Engineer: The target is a plasmid stabilization protein from Alphaproteobacteria: MIVRLSSSAEDDLEDIGDYIAREDPRSAVEHVRVLRAKCMDLAYFPRRFALVAGQEPEGVRRRVHGNYVILYRIDDAAVVILHIVHGARDYGRLL

The starting binder is an antibody Fv, numbered sequentially along each chain: VH: EVQLVESGGGLVQPGGSLRLSCAASGFNLNFYYMHWVRQAPGKGLEWVAYINPYEGSTSYADSVKGRFTISADTSKNTAYLQMNSLRAEDTAVYYCARGRSHLLILVLNLSPGLLKYWGQGTLVTVSS VL: DIQMTQSPSSLSASVGDRVTITCRASQSIGNNLAWYQQKPGKAPKLLIYSASTRQSGVPSRFSGSRSGTDFTLTISSLQPEDFATYYCQQLYSNPGTFGQGTKVEIK

Co-folded model of the target and the binder:
């Protein structure tokens, strides 16, 4: 399947990069590269991660990577990445 | 919340100079391409210049090359447009806008000239 | 030197109408095109980028498409707040050039 980053997910990655880059710009690039790779890996077996509680009708799933949560859904032709958030955030308000 | 506030516009005679400021808040200006775009009264949008504040690299529209200088002071989170040898056709509202993260351009395949956030603009009038 | 030609330069429409605006690039630019909305006295607002990707917070009635060097912005059902001027911008090369704008007015 094709994986697409929504505009919100791209914004989230820029924000994550900014946060890390305050201390280490090279580390920011590497962390964002890894997070993007985890998003793209959802092209394979995208239903392997759990649905978000309370979002089952919308089909929203979550994948944890380190301190970050990747929120996504599966549309007819693509996996759509909705958000990438720090794990302590209440991401229910984003959905 | 990303905010951009332009200042320094006003009335100036042809051949004069003016310095515009773009105060940024809600993000670190050092990590983003910063742009100036202008709009003459009743006309369309014209890109003017951009800067990568981290590298100091710049680019200018042909219509302003040699007369305008874009710069940034990352310690003040502020971008500037120094306008020299002003002409009547430079009369416009000048917007600053935030481009994309230059750190992440290649990683995310971003377009550096995409302008997601804009200030409200400052008017420059060049008239005798 | 990539030129962007918008058409029409203006149009009149009623609330609920389907509106289409086109931009033509003078050369191939792939999907490197953005659309902006501007209301009088306000800064432009990004609507669409990469030809068809909707910016966060933009209503689903806005959509973008490409056929070769022709790009289309569509408003499926015009709302009162959609009366504005719309600009395209090519993002293929520096400097990114804008089309001349299309003003959408109340009929």

Where does it sit?

Analyst: On a helical face. VH CDR-H3 lays hydrophobic residues against target Leu13, Val29 and Val32, and charged ones against Glu10, Asp11 and Glu14. CDR-H1 meets Asp18 and Ala21, while VL reaches Ser7. Every structure and binding change here is a prediction rather than a measurement. Each mutant is compared with the parent, the best design so far.

Engineer: Does VH V107Y, in CDR-H3, improve binding?

Analyst: No, it is a large predicted regression. Val107 packs against target Val32 and Arg33, with a backbone hydrogen bond to Arg36. Tyrosine touches Val29 and Arg33 but loses Val32 and that bond, and VH Leu103 leaves target Pro25. The ring is probably too bulky here.

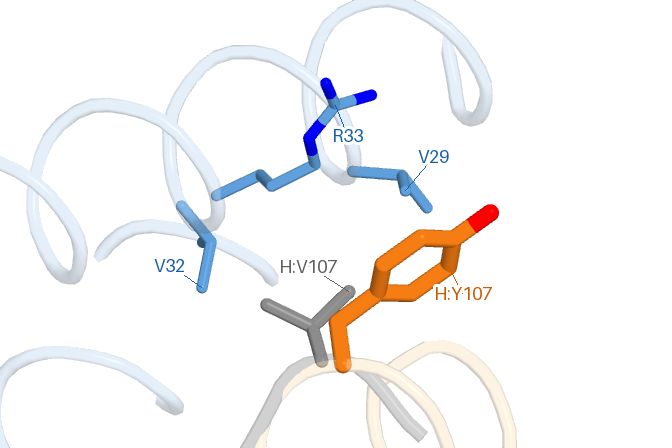
VH V107Y near target Val29, Val32 and Arg33, with the old side chain gray, the new one orange and target residues blue. These views use one predicted model apiece and draw its polar contacts as dashes; the text goes by what most predictions agree on, which may be fewer bonds.

Engineer: How does VH L110Y stack up against the parent?

Analyst: Roughly level in the prediction. This CDR-H3 leucine only grazes target Glu10 and Glu14, whereas tyrosine hydrogen-bonds to Glu10. VH Leu103 gains packing, but VH Arg100 loses its salt bridge to Glu14 and VH Leu108 leaves target Leu13. The gains and losses may cancel.

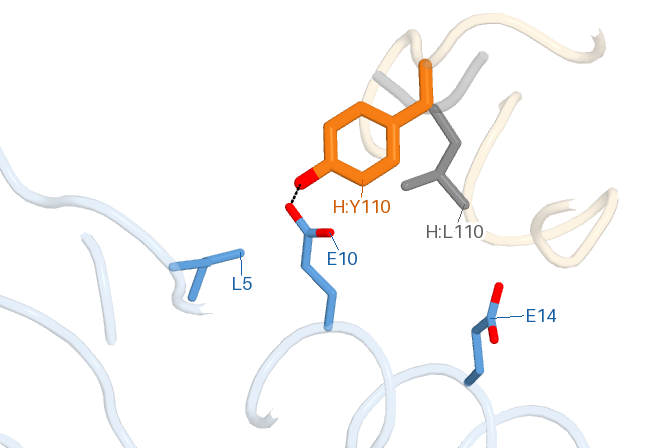
VH L110Y with target Leu5, Glu10 and Glu14.

Engineer: Say whether VH L108D raises binding.

Analyst: It doesn't; predicted binding falls sharply. Leu108, in CDR-H3, rests against target Leu13, Val32 and Arg36. With aspartate the complex cannot be placed reliably, so its contacts are unknown. Burying a charge on that largely hydrophobic surface is likely costly.

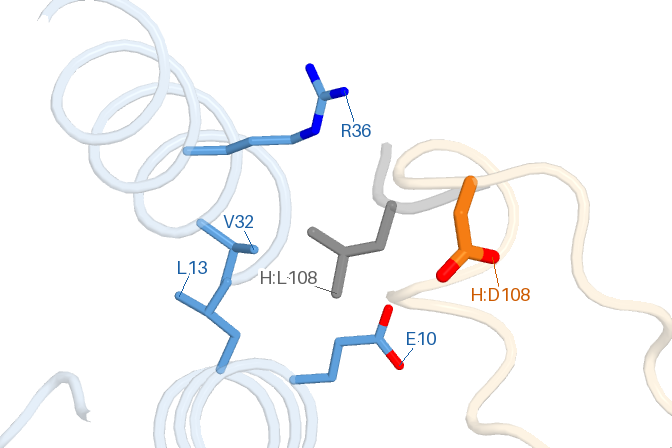
VH L108D laid onto the parent's pose, with target Glu10, Leu13, Val32 and Arg36.

Engineer: Is VH L108F affinity-enhancing, affinity-reducing or affinity-neutral?

Analyst: Affinity-enhancing, as modelled, and it becomes the parent. Phenylalanine keeps target Leu13 and Arg36 and trades Val32 for Leu5, plausibly filling the hydrophobic patch more fully. VH Leu103 also moves from target Pro25 to Ala28, Val29 and Val32, while VH Arg100 loses Glu14.

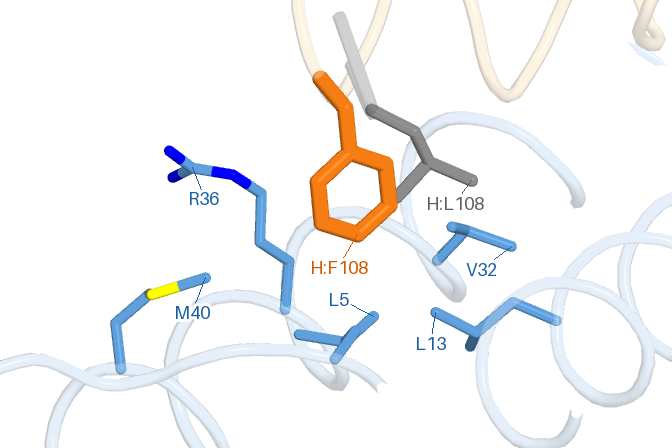
VH L108F among target Leu5, Leu13, Val32, Arg36 and Met40.

Engineer: Is VL S52D an improvement?

Analyst: Yes, a predicted improvement, and it is carried forward. The serine, in CDR-L2, has no consistent contact with the target. Aspartate forms a salt bridge with target Arg4, which suggests a useful charge pairing at the edge of the site.

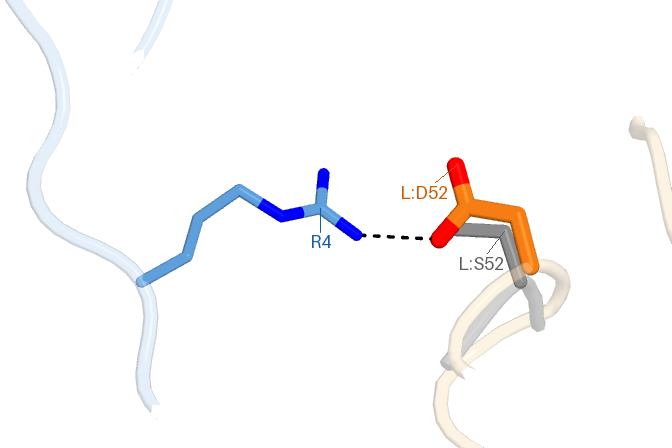
VL S52D beside target Arg4.

Engineer: How does VH L103N compare with the parent?

Analyst: Far behind it in predicted binding. Leu103, in CDR-H3, covers target Ala28, Val29 and Val32. With asparagine the binder shifts, and the residue lands against Val85. A polar amide seems unable to hold the loop on that nonpolar patch.

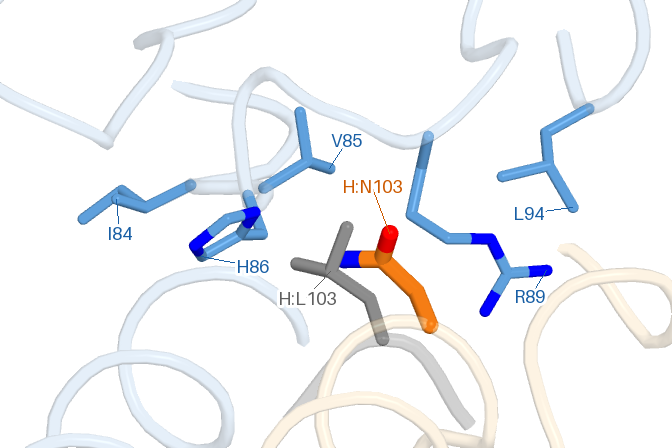
VH L103N with the parent laid onto the mutant's pose, near target Ile84, Val85, His86, Arg89 and Leu94.

Engineer: Does VH Y32S raise binding?

Analyst: It doesn't; it is expected to lower it greatly. This CDR-H1 tyrosine lies against target Glu14 and Asp18 and hydrogen-bonds to Asp18. Serine, presumably too short, keeps none of that. VH Arg98 switches from Glu14 to Asp18, and new CDR-H1 hydrogen bonds to target Ala21 and Arg22 fail to compensate.

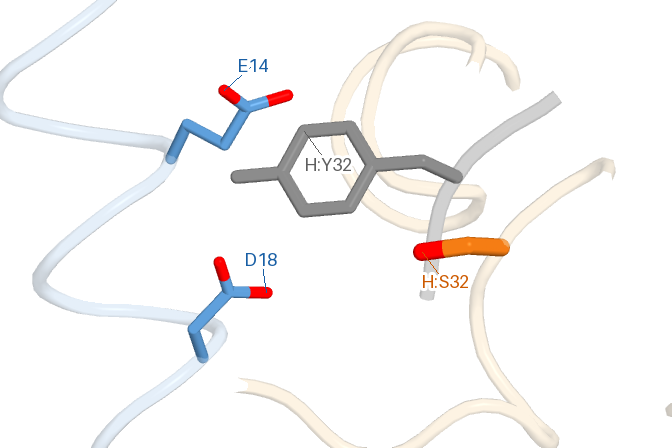
VH Y32S with target Glu14 and Asp18.

Engineer: How would you categorise VL P95G?

Analyst: Affinity-neutral by prediction. Neither proline nor glycine at this CDR-L3 position engages the target, and any added flexibility seems to matter little.

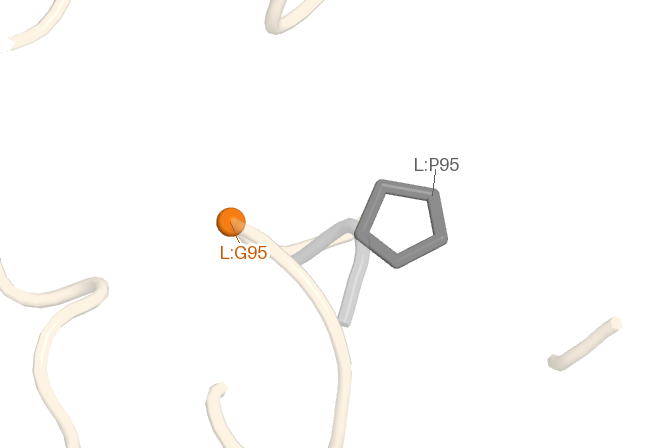
VL P95G, with no target residue close enough to draw.

Engineer: Does VH F108W represent an improvement?

Analyst: No; computed binding is neither better nor worse. Both rings contact target Leu5, Leu13 and Arg36, and tryptophan exchanges Met40 for Cys39. The patch apparently accepts the extra bulk without rewarding it, so Phe108 stays.

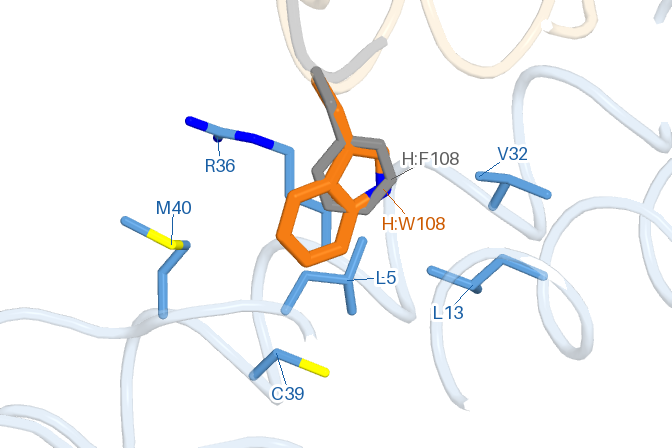
VH F108W among target Leu5, Leu13, Val32, Arg36, Cys39 and Met40.

Engineer: Where does VH R100D stand against the parent?

Analyst: Far behind, as modelled. Arg100, in CDR-H3, forms a salt bridge with target Glu10. Aspartate gives that up and puts a negative charge near Glu14. Neighbouring VH Ser101 also loses its packing and backbone hydrogen bond to Glu14, so repulsion may be unseating the loop.

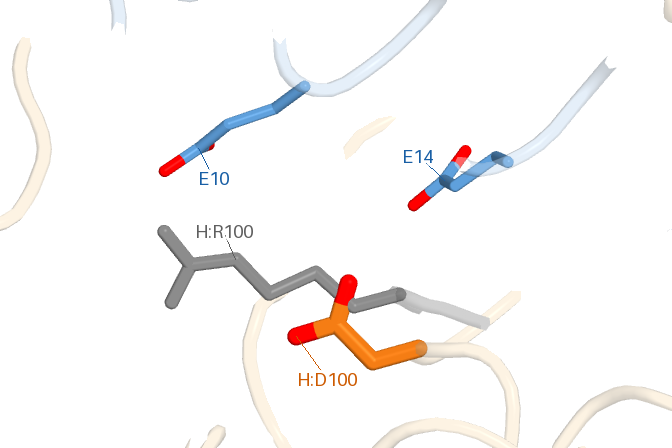
VH R100D with target Glu10 and Glu14.

Engineer: Say whether VH L103V/VH F108P/VL R54Q raises binding.

Analyst: It doesn't; predicted binding drops steeply. In the parent, Leu103 and Phe108 cover the target's hydrophobic patches, while Arg54 in CDR-L2 only brushes target Ser7. The mutant has no dependable pose. Shrinking both hydrophobic side chains and constraining the backbone with proline could explain it, but no single mutation can be blamed.

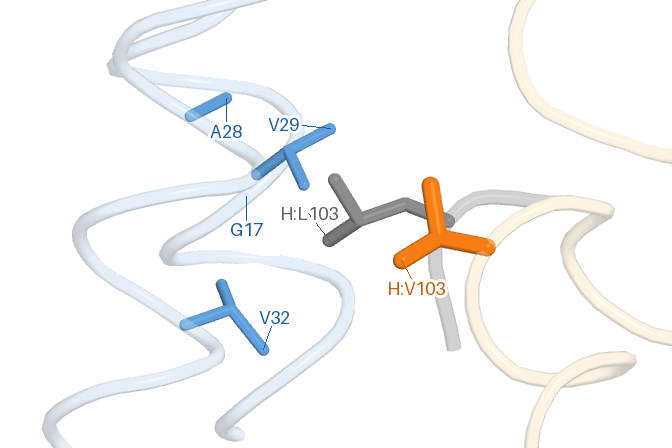
VH L103V laid onto the parent's pose, with target Gly17, Ala28, Val29 and Val32.

Engineer: Which category fits VH R100T/VH L104Y/VL S56Q?

Analyst: Strongly affinity-reducing, in the prediction. Thr100 loses the salt bridge to target Glu10. Tyr104 leaves Glu10 and Leu13 for Gly17, Val29 and Val32, and hydrogen-bonds to Gly17 and Asp18. Gln56, in CDR-L2, adds a hydrogen bond to target Ser8. VH Ser101 again loses Glu14, as with R100D, hinting that Arg100 supports the loop, though these three mutations cannot be separated.

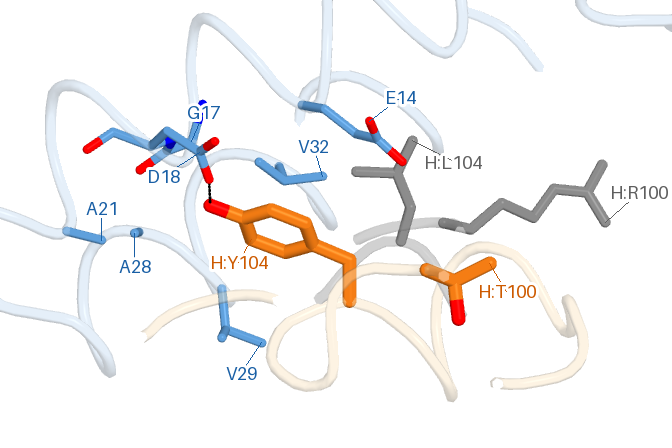
VH L104Y and VH R100T, with target Glu14, Gly17, Asp18, Ala21, Ala28, Val29 and Val32.

Engineer: Does VH L103I improve binding?

Analyst: Yes, the prediction improves, making this the parent. Isoleucine keeps target Val29 and Val32 and swaps Ala28 for Gly17, while VH Leu106 gains Val29. It stays hydrophobic, unlike asparagine, and its branching may fit between the helices better than leucine's.

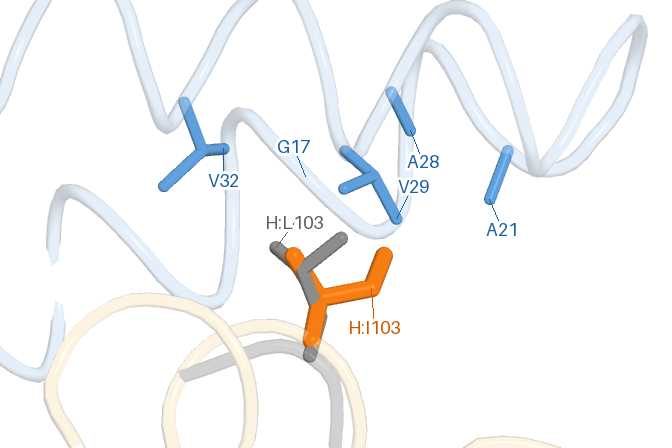
VH L103I among target Gly17, Ala21, Ala28, Val29 and Val32.

Engineer: How does VH F31T stack up?

Analyst: About level in computed binding. In CDR-H1, phenylalanine's packing against target Ala21 gives way to a threonine hydrogen bond with Asp18, and VH Ile103 gains target Ala28. It looks like an even trade, and the parent stays.

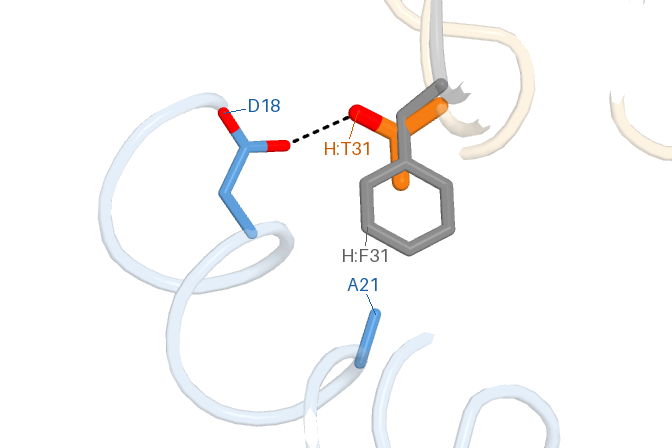
VH F31T with target Asp18 and Ala21.

Engineer: Does VH Y117F raise binding?

Analyst: It doesn't; predicted binding is flat. The tyrosine, at the end of CDR-H3, only skims target Asp11, and phenylalanine makes no lasting contact. The hydroxyl appears dispensable.

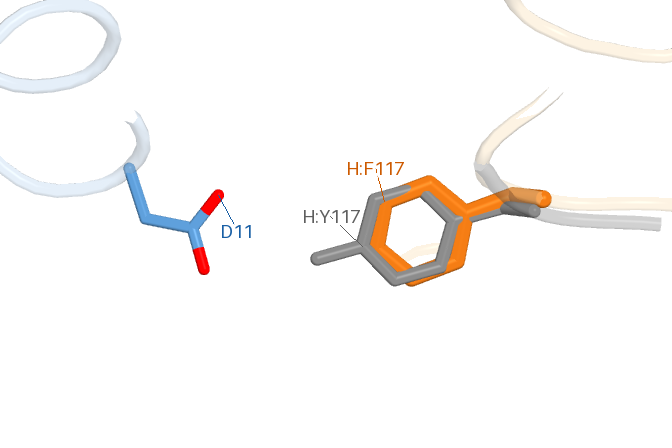
VH Y117F near target Asp11.

Engineer: Categorise VH F31N/H102W/F108L.

Analyst: Predicted to be affinity-enhancing, and all three carry forward. His102, in CDR-H3, has no regular contact, whereas tryptophan packs against target Pro25 and Val29. Asn31 only grazes Asp18 and Ala21, giving up phenylalanine's packing. Leu108 keeps Leu5 and Arg36 but loses Leu13. The new tryptophan surface is a plausible source of the gain, but it is never tested alone. Nor does this show that leucine beats phenylalanine at 108, since the earlier single mutation favors the ring.

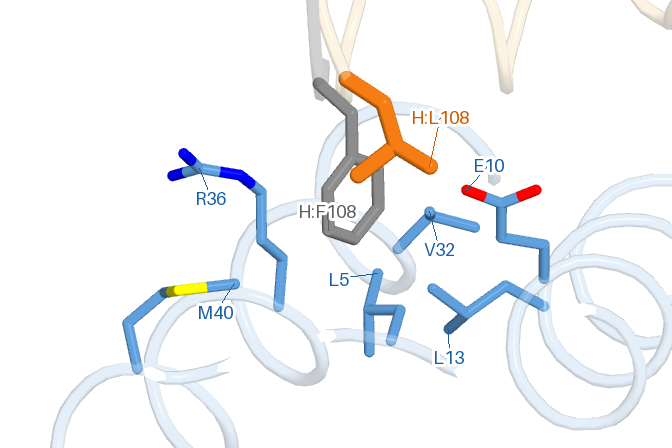
VH F108L among target Leu5, Glu10, Leu13, Val32, Arg36 and Met40.

Engineer: Is VH Y32D an improvement?

Analyst: No, a predicted regression. Tyrosine's packing and hydrogen bond are replaced by a negative charge close to target Glu14 and Asp18. VH Ser101 gains a hydrogen bond to Asp18 and VH Lys116 a salt bridge to Glu14, perhaps softening the loss. Uncharged serine also sets its parent back, so losing the tyrosine probably matters apart from any repulsion.

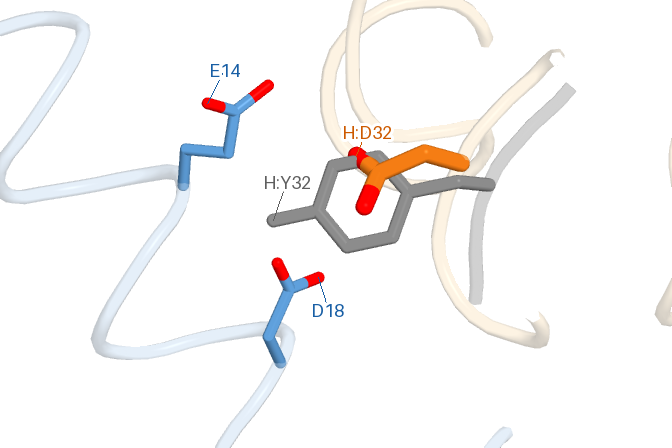
VH Y32D with target Glu14 and Asp18.

Engineer: Which design is best overall?

Analyst: The one carrying VH F31N/H102W/L103I and VL S52D, with VH 108 back to its original leucine. It has a confidently modelled interface and is predicted to bind far better than the start: VH: EVQLVESGGGLVQPGGSLRLSCAASGFNLNNYYMHWVRQAPGKGLEWVAYINPYEGSTSYADSVKGRFTISADTSKNTAYLQMNSLRAEDTAVYYCARGRSWILILVLNLSPGLLKYWGQGTLVTVSS VL: DIQMTQSPSSLSASVGDRVTITCRASQSIGNNLAWYQQKPGKAPKLLIYSADTRQSGVPSRFSGSRSGTDFTLTISSLQPEDFATYYCQQLYSNPGTFGQGTKVEIK

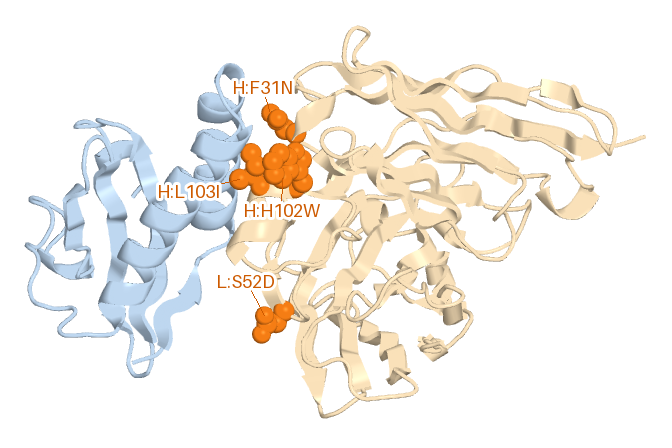
The final complex, with the target pale blue, the binder pale orange and side chains that differ from the start as orange spheres.

Engineer: What does this target want from a binder?

Analyst: The predictions favor a hydrophobic CDR-H3 across target Leu5, Leu13, Pro25, Ala28, Val29 and Val32. That means isoleucine at VH 103, leucine kept at 104, compact valine at 107, and leucine or an aromatic ring at 108. Tryptophan at 102 is promising, though supported only in combination.

Along the target's acidic stretch, they favor VH Tyr32 against Glu14 and Asp18, with VH Arg98 and Ser101 holding Glu14 and VH Lys116 paired with Asp11. VH Arg100 and VL Asp52 are also favored, although their salt bridges to Glu10 and Arg4 are not evident in the final model. VH 31, 110 and 117 and VL 95 tolerate the substitutions tried.

They argue against polar or charged side chains at VH 103 and 108, a bulky ring at 107, small replacements for Tyr32, and negative charge facing target Glu14 and Asp18.